The target was TusB, a subunit of a bacterial sulfurtransferase complex, and the binder was a nanobody. All structures and binding effects described here came from computation, and none was measured.

Target sequence: MLHTISTANQSIVDTQLISQQDAVLFWQNGVIIALQDNPLLNEIIKKTAHCYIIDNDIQARGLQPFIDPRVKIINMQQAVELTAINYPQMNWQ

Starting nanobody: QVQLQESGGGLVQAGGSLRLSCAASGIISSYYFMAWYRQTPGKQRERIAIITPYGKTDYVDSVKGRFTISRDDAKNTMYLQMNSLIPEDTAVYYCNLLEYLDTGIEDFWGRGTQVTVSS

Computed backbone of the complex, before any changes:
């Protein structure tokens, strides 16, 4: 399953719905969750190692130094590839 | 609306120190970055220091080791401690706040404060 997280509202994300084989993609306002020391990110990483963030959303504001190194930075082409192999999608927005 | 007010700028001798403050009002999210930018005439505004909601910091090389950014979230105030000042540090210094909301991401800017370092 692919979980997309595009909200800054961390309270809506239920990590019990995330399985080890799932992928998690942070984008748009969800960038705030992929920062180092974010407690929700630590819970997500315990569920799955397959965590990704869209490069455009961190480059636009110069935030790359603050992204947790356990989150892999990807481009839009790679994000499309995630949707092809990780289905169905669950959108946290 | 978020409003930012800088203070603490002025004239200082080379080798001296200044502490800039930026007081923020109107913040509605606990998830915001704060940064200091500076601009000299004829150049683009440069981000020189930034601090995350979790206290992580980053600096441009030209100020690293001399400047320290910090924040007091109880007062919604950011500081820039500027030590070992050199004439090349002369600029207008701007406070910036980047607020992450459920509905979008907003940038806010202060009016700027002049720092002048005399040789």
């Amino acid at each position: 399953m692919l979980h997309t997280i595009s909200t800054a509202n961390q309270s809506i994300v239920d990590t019990q719905l995330i399985s080890q084989q799932d992928a998690v993609l942070f984008w748009q306002n969800g960038v705030i969750i992929a920062l180092q020391d974010n407690p929700l990110l630590n819970e997500i990483i315990k569920k799955t190692a397959h965590c990704y963030i869209i490069d455009n959303d961190i480059q636009a504001r110069g935030l790359q130094p603050f992204i947790d190194p356990r989150v892999k930075i990807i481009n839009m082409q790679q994000a499309v590839e995630l949707t092809a192999i990780n289905y169905p999608q669950m959108n946290w927005q | 609306q978020v409003q930012l007010q800088e203070s603490g700028g002025g004239l200082v001798q080379a080798g001296g120190s200044l502490r800039l403050s930026c007081a923020a009002s109107g913040i509605i999210s606990s998830y915001y970055f704060m940064a200091w930018y500076r601009q000299t005439p004829g150049k683009q505004r440069e981000r020189i220091a930034i601090i995350t909601p979790y206290g992580k910091t980053d600096y441009v090389d030209s100020v690293k080791g001399r400047f320290t950014i910090s924040r007091d979230d109880a007062k919604n105030t950011m500081y820039l401690q500027m030590n070992s000042l050199i004439p090349e540090d002369t600029a207008v210094y701007y406070c910036n706040l980047l607020e992450y909301l459920d509905t979008g991401i907003e940038d806010f800017w202060g009016r700027g404060t002049q720092v002048t370092v005399s040789s």

Residues are numbered sequentially along each chain, not by an antibody scheme. The site on TusB combined nonpolar helical residues (Val31, Ile32, Leu63, Phe66) with polar Gln10, Asn29 and Arg61, alongside loops at Ser6–Asn9 and Leu35–Asn38. The nanobody's CDR1 lay against target Gln10 and Ile32, CDR2 covered Leu35, Asp37, Asn38 and Phe66, and CDR3 reached Asn29 and Arg61. Each mutant was compared with the baseline, the best design up to that point.

Y100V+T103V, in CDR3, gave a predicted loss. Binder Tyr100 had packed against target Asn29 and Ile32, whereas valine only grazed Ala8 and Ile32, and position 103 lost its faint contact with Asn29. Valine was probably too short to replace the ring.

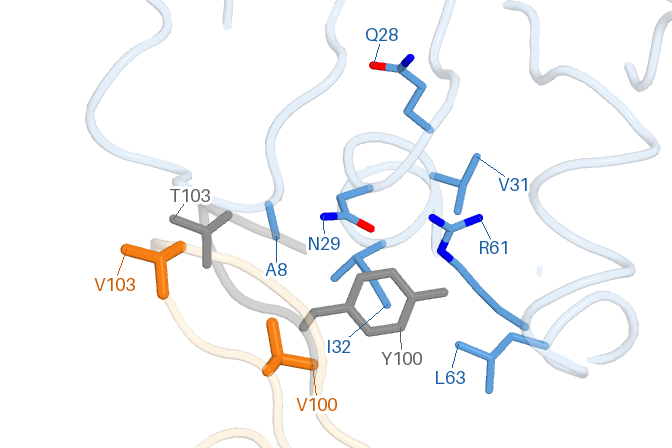
Y100V+T103V near target Asn29 and Ile32, with old side chains in gray, new ones in orange and target residues in blue. The close-ups each come from a single predicted structure, whose polar contacts are dashed; the text goes by what most predictions agree on, which may be fewer bonds.

G104P+I105V ranked far lower. Binder Gly104 had brushed target Asn29, and Ile105 had rested on Arg61. The mutant could not be placed reliably on the target; proline, which restricts the backbone and lacks an amide hydrogen, may have distorted CDR3.

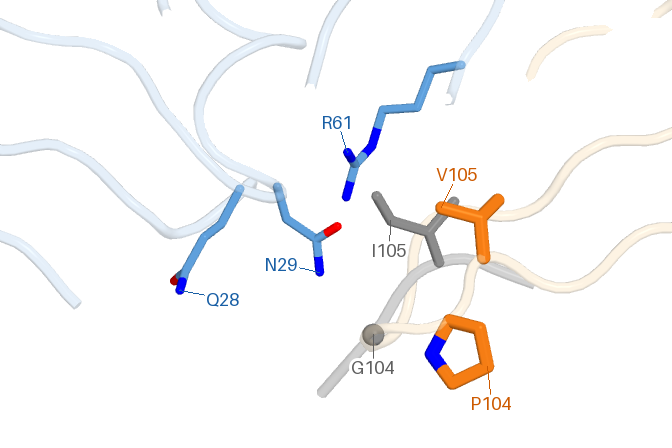
G104P+I105V beside target Gln28, Asn29 and Arg61.

Y31E+Y100W brought a large predicted loss. Both binder tyrosines had packed on target Ile32, and no dependable complex emerged without them. A charge beside that nonpolar residue or an oversized ring could have been responsible.

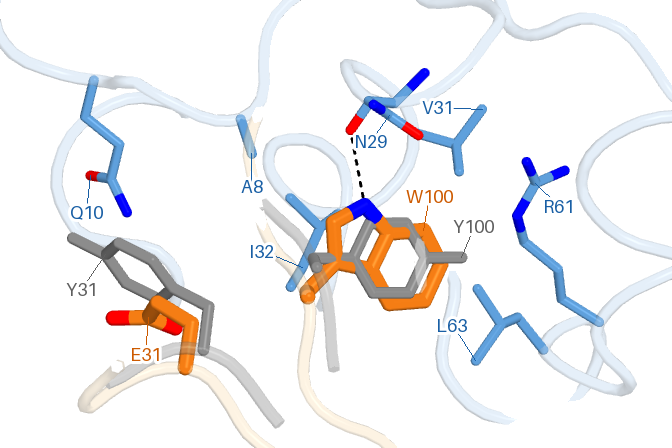
Y31E+Y100W with target Gln10, Asn29 and Ile32.

G104T+I105T produced a predicted gain and became the baseline. Binder Thr104 made a backbone hydrogen bond to target Asn29, and Thr105 hydrogen-bonded to Arg61, where isoleucine had only packed. Binder Asp102 traded its bond to target Asn9 for backbone bonds with Thr7 and Ala8, while Tyr100 reached Val31. Together, the small polar side chains seemed to seat CDR3 better on this polar edge.

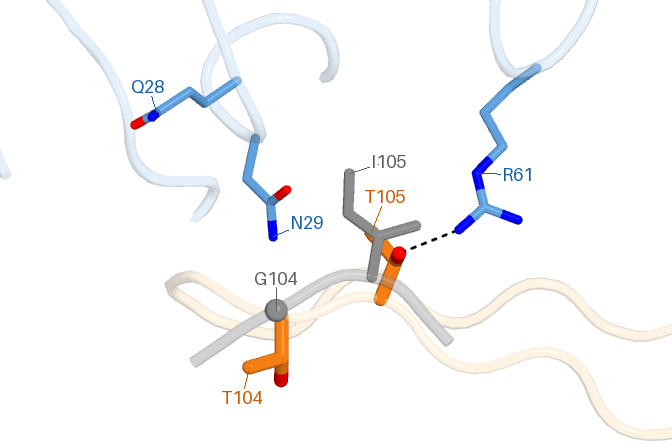
G104T+I105T next to target Asn29 and Arg61.

Predicted affinity was much lower for L98D+D102F. Binder Leu98 had packed on target Arg61, but aspartate made no lasting contact despite its complementary charge. Phe102 still touched target Asn9 and gained a backbone bond to Asn29, yet lost those with Thr7 and Ala8. Either change could have loosened CDR3.

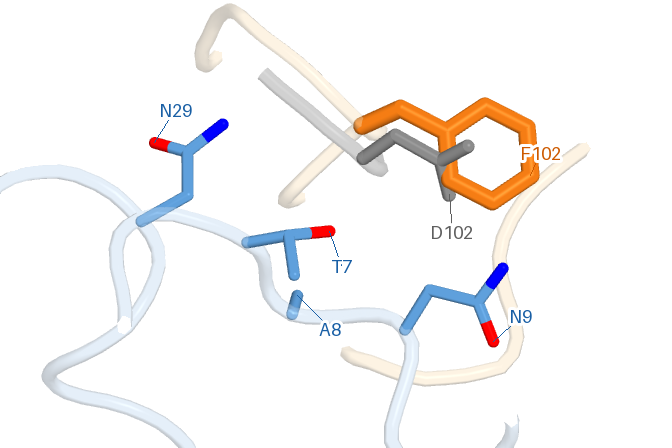
D102F beside target Thr7, Ala8, Asn9 and Asn29.

Y54K+D58N, in CDR2, ranked far lower. Binder Tyr54 had covered target Leu35, Asp37 and Asn38, and Asp58 had lain against Pro65 and Phe66. The mutant's position was too uncertain for contacts to be assigned, though lysine plausibly made a poor substitute for a flat ring.

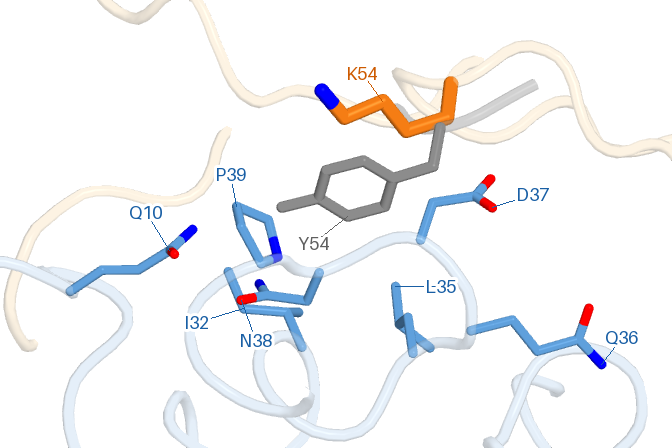
Y54K near target Leu35, Asp37 and Asn38.

Y100F+T103S was expected to be a weaker binder. Phe100 kept the tyrosine's packing on target Asn29, Val31 and Ile32 and added Arg61, while Ser103 skimmed Asn29 as threonine had. A salt bridge from binder Asp107 to target Arg61 disappeared, but the contacts offered no clear explanation.

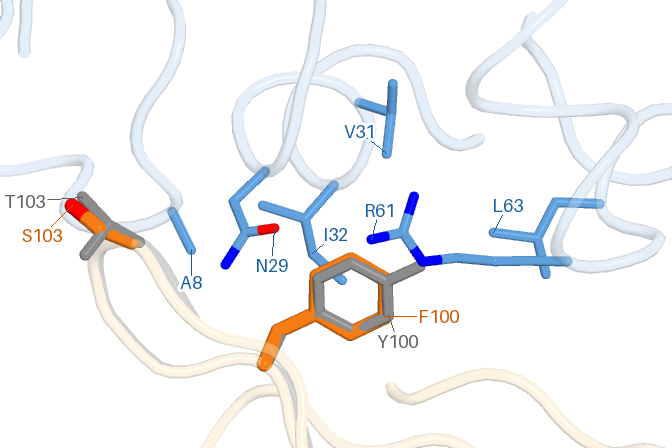
Y100F+T103S with target Asn29, Val31, Ile32 and Arg61.

Y54F+K56R ranked higher and was carried forward. Binder Phe54 still packed on target Leu35, Asp37 and Asn38, without the tyrosine's hydrogen bond to Asn38. Arg56 preserved the lysine's salt bridge to target Asp37 and its packing on Gln36 and Phe66, and binder Tyr31 gained a hydrogen bond to Gln10. The hydroxyl at 54 thus appeared dispensable.

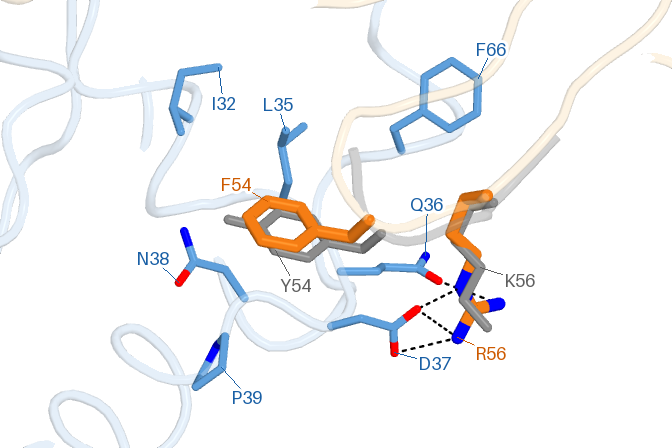
Y54F+K56R against target Leu35, Asp37, Asn38 and Phe66.

I50L+F54Y led to a predicted loss. Binder Leu50 packed on target Phe66 as isoleucine had, and the restored tyrosine hydrogen-bonded to Gln10 and Asn38. However, binder Tyr31 lost its bond to Gln10, and framework Arg47 released the backbone of target Arg61 and Gly62. The new bonds may have come at the expense of existing ones.

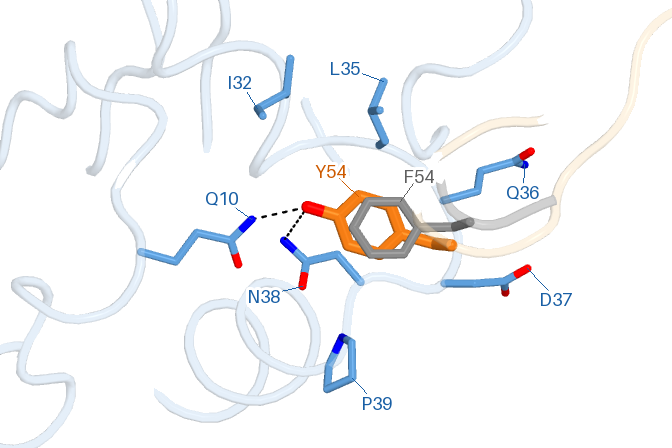
F54Y with target Gln10, Leu35 and Asn38.

For F54R+T103H, predicted affinity was far lower. Binder Arg54 touched target Asp37 and Asn38 but left Leu35 and formed no salt bridge. His103 moved from the vicinity of target Asn29 onto Thr7 and Gln93, while CDR1 lost its contacts with Gln10 and some with Ile32. Losing nonpolar cover over Leu35 probably contributed.

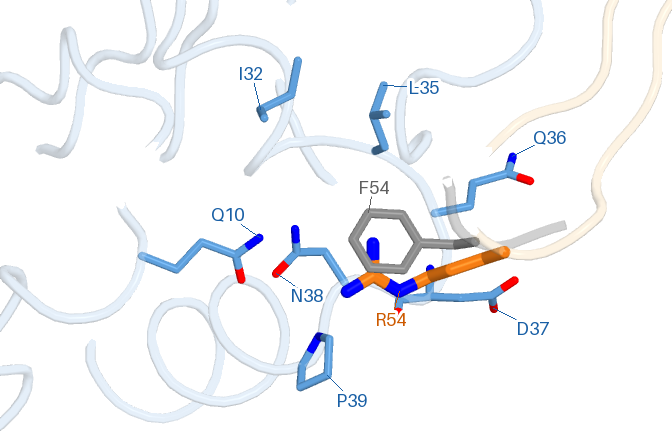
F54R near target Leu35, Asp37 and Asn38.

R56K+L101Y ranked about level, and the baseline was retained. Binder Lys56 reproduced the arginine's contacts, including the salt bridge to target Asp37, suggesting that either cation served. Tyr101 lost the leucine's backbone bond to target Asn29, but binder Asp102 and Thr105 formed bonds to that residue, perhaps compensating.

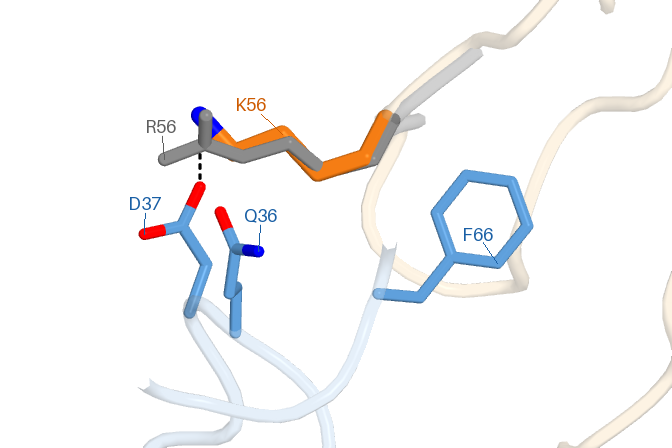
R56K beside target Gln36, Asp37 and Phe66.

Y31Q+F33L, in CDR1, was expected to be a much weaker binder. Gln31 lost the tyrosine's hydrogen bond to target Gln10 and scarcely reached that residue or Ile32. Leu33 kept target Ile32 but gave up Leu35 and Leu63. The smaller side chains apparently left this nonpolar patch underfilled.

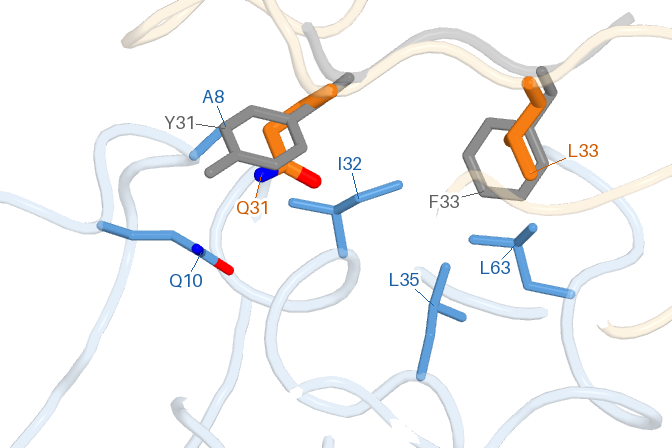
Y31Q+F33L with target Gln10, Ile32, Leu35 and Leu63.

A large predicted loss followed F54M+L101V. Binder Met54 retained target Asp37 and Asn38 but, like arginine, missed Leu35, suggesting that a flexible chain could not replace the ring even when nonpolar. Val101 lost the backbone bond to target Asn29, although its neighbors formed new ones, and binder Arg47 again released Arg61 and Gly62.

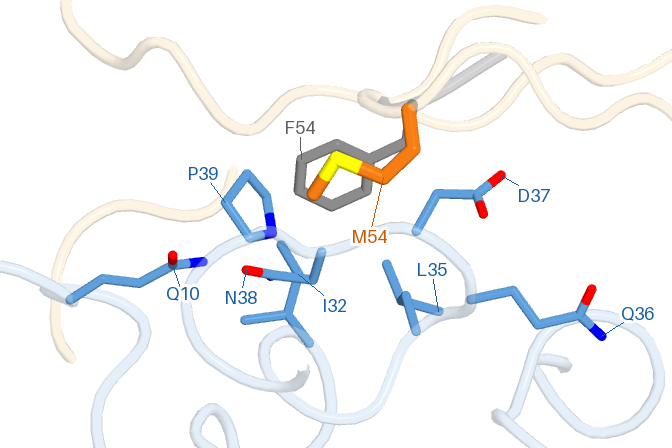
F54M near target Leu35, Asp37 and Asn38.

T57I+Y100I ranked far lower. Binder position 57 only grazed target Phe66 before and after, whereas Ile100 kept Asn29 and Ile32 but lost Val31. The salt bridge from binder Asp107 to target Arg61 also broke. As with valine, a branched aliphatic side chain seemed a poor replacement for Tyr100.

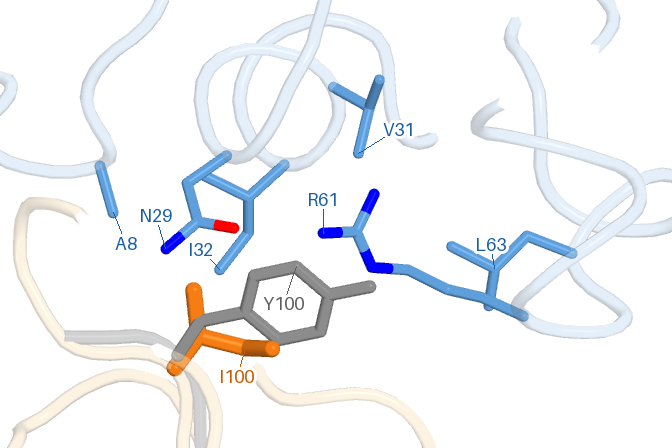
Y100I with target Asn29, Val31 and Ile32.

Predicted affinity was higher for T52S+T103N, which became the baseline. Binder Ser52 still packed on target Phe66, and Asn103 lightly touched Ser6 and Thr7 as well as Asn29. Binder Phe33 exchanged target Ile32 for Phe66, Pro53 met Leu35, and Thr105 switched its hydrogen bond from Arg61 to Asn29. The smaller serine may have permitted closer packing, though its effect was not isolated. The Asp107 salt bridge was lost here too, so it seemed inessential.

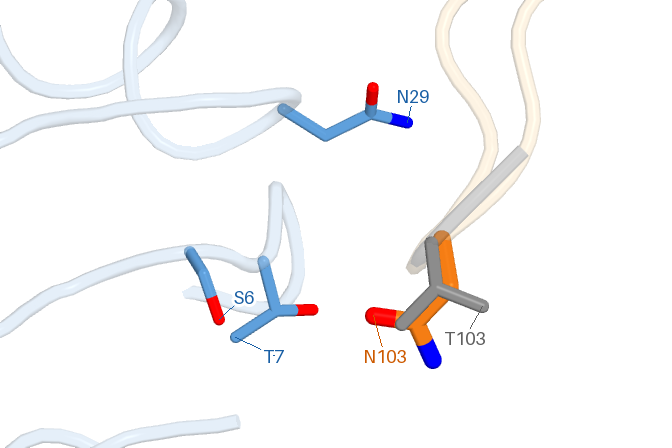
T103N beside target Ser6, Thr7 and Asn29.

D102V+T104K ranked lower and was not kept. Binder Val102 preserved the backbone bonds with target Thr7 and Ala8 and the packing on Asn9, and Lys104 kept the backbone bond to Asn29. These unchanged contacts did not account for the result.

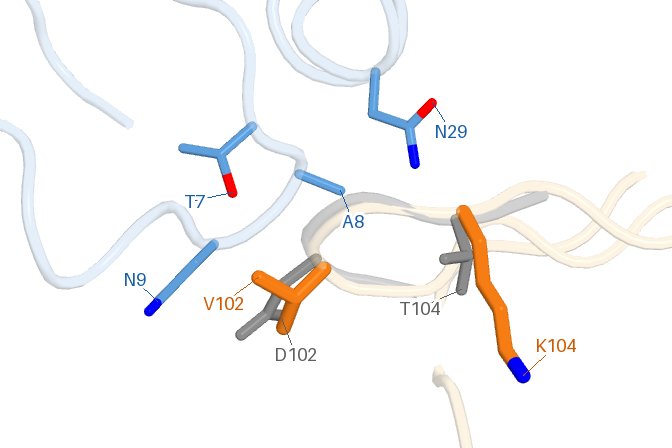
D102V+T104K with target Thr7, Ala8, Asn9 and Asn29.

The best design carried T52S+Y54F+K56R+T103N+G104T+I105T. It ranked far higher than the starting nanobody, and its interface was predicted with confidence.

Final nanobody: QVQLQESGGGLVQAGGSLRLSCAASGIISSYYFMAWYRQTPGKQRERIAIISPFGRTDYVDSVKGRFTISRDDAKNTMYLQMNSLIPEDTAVYYCNLLEYLDNTTEDFWGRGTQVTVSS

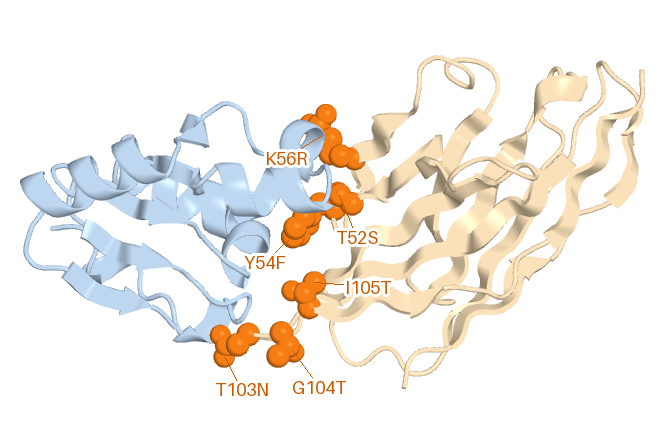
The final complex, with TusB in pale blue, the nanobody in pale orange and side chains that differ from the start as orange spheres.

Although the substitutions were tested only in pairs, the predictions favored a core of aromatic binder residues: Tyr31 on target Gln10 and Ile32, Phe33 on Leu35, Leu63 and Phe66, Phe54 across Leu35–Pro39, and Tyr100 on Asn29, Val31 and Ile32. Around this core, they favored a cation at binder position 56 for target Asp37, with Ile50, Ser52 and Asp58 against Phe66. Binder Leu98 packed on target Arg61, and the unvaried Arg47 held the backbone of Arg61 and Gly62. In CDR3, the preferred residues at 102–105 were small and polar (Asp, Asn, Thr, Thr), with hydrogen bonds, mostly through the backbone, to target Thr7, Ala8 and Asn29. The predictions argued against smaller or flexible replacements for the aromatic rings, and against the pairs that placed a charge at binder position 31, 54 or 98, or proline or lysine at 104.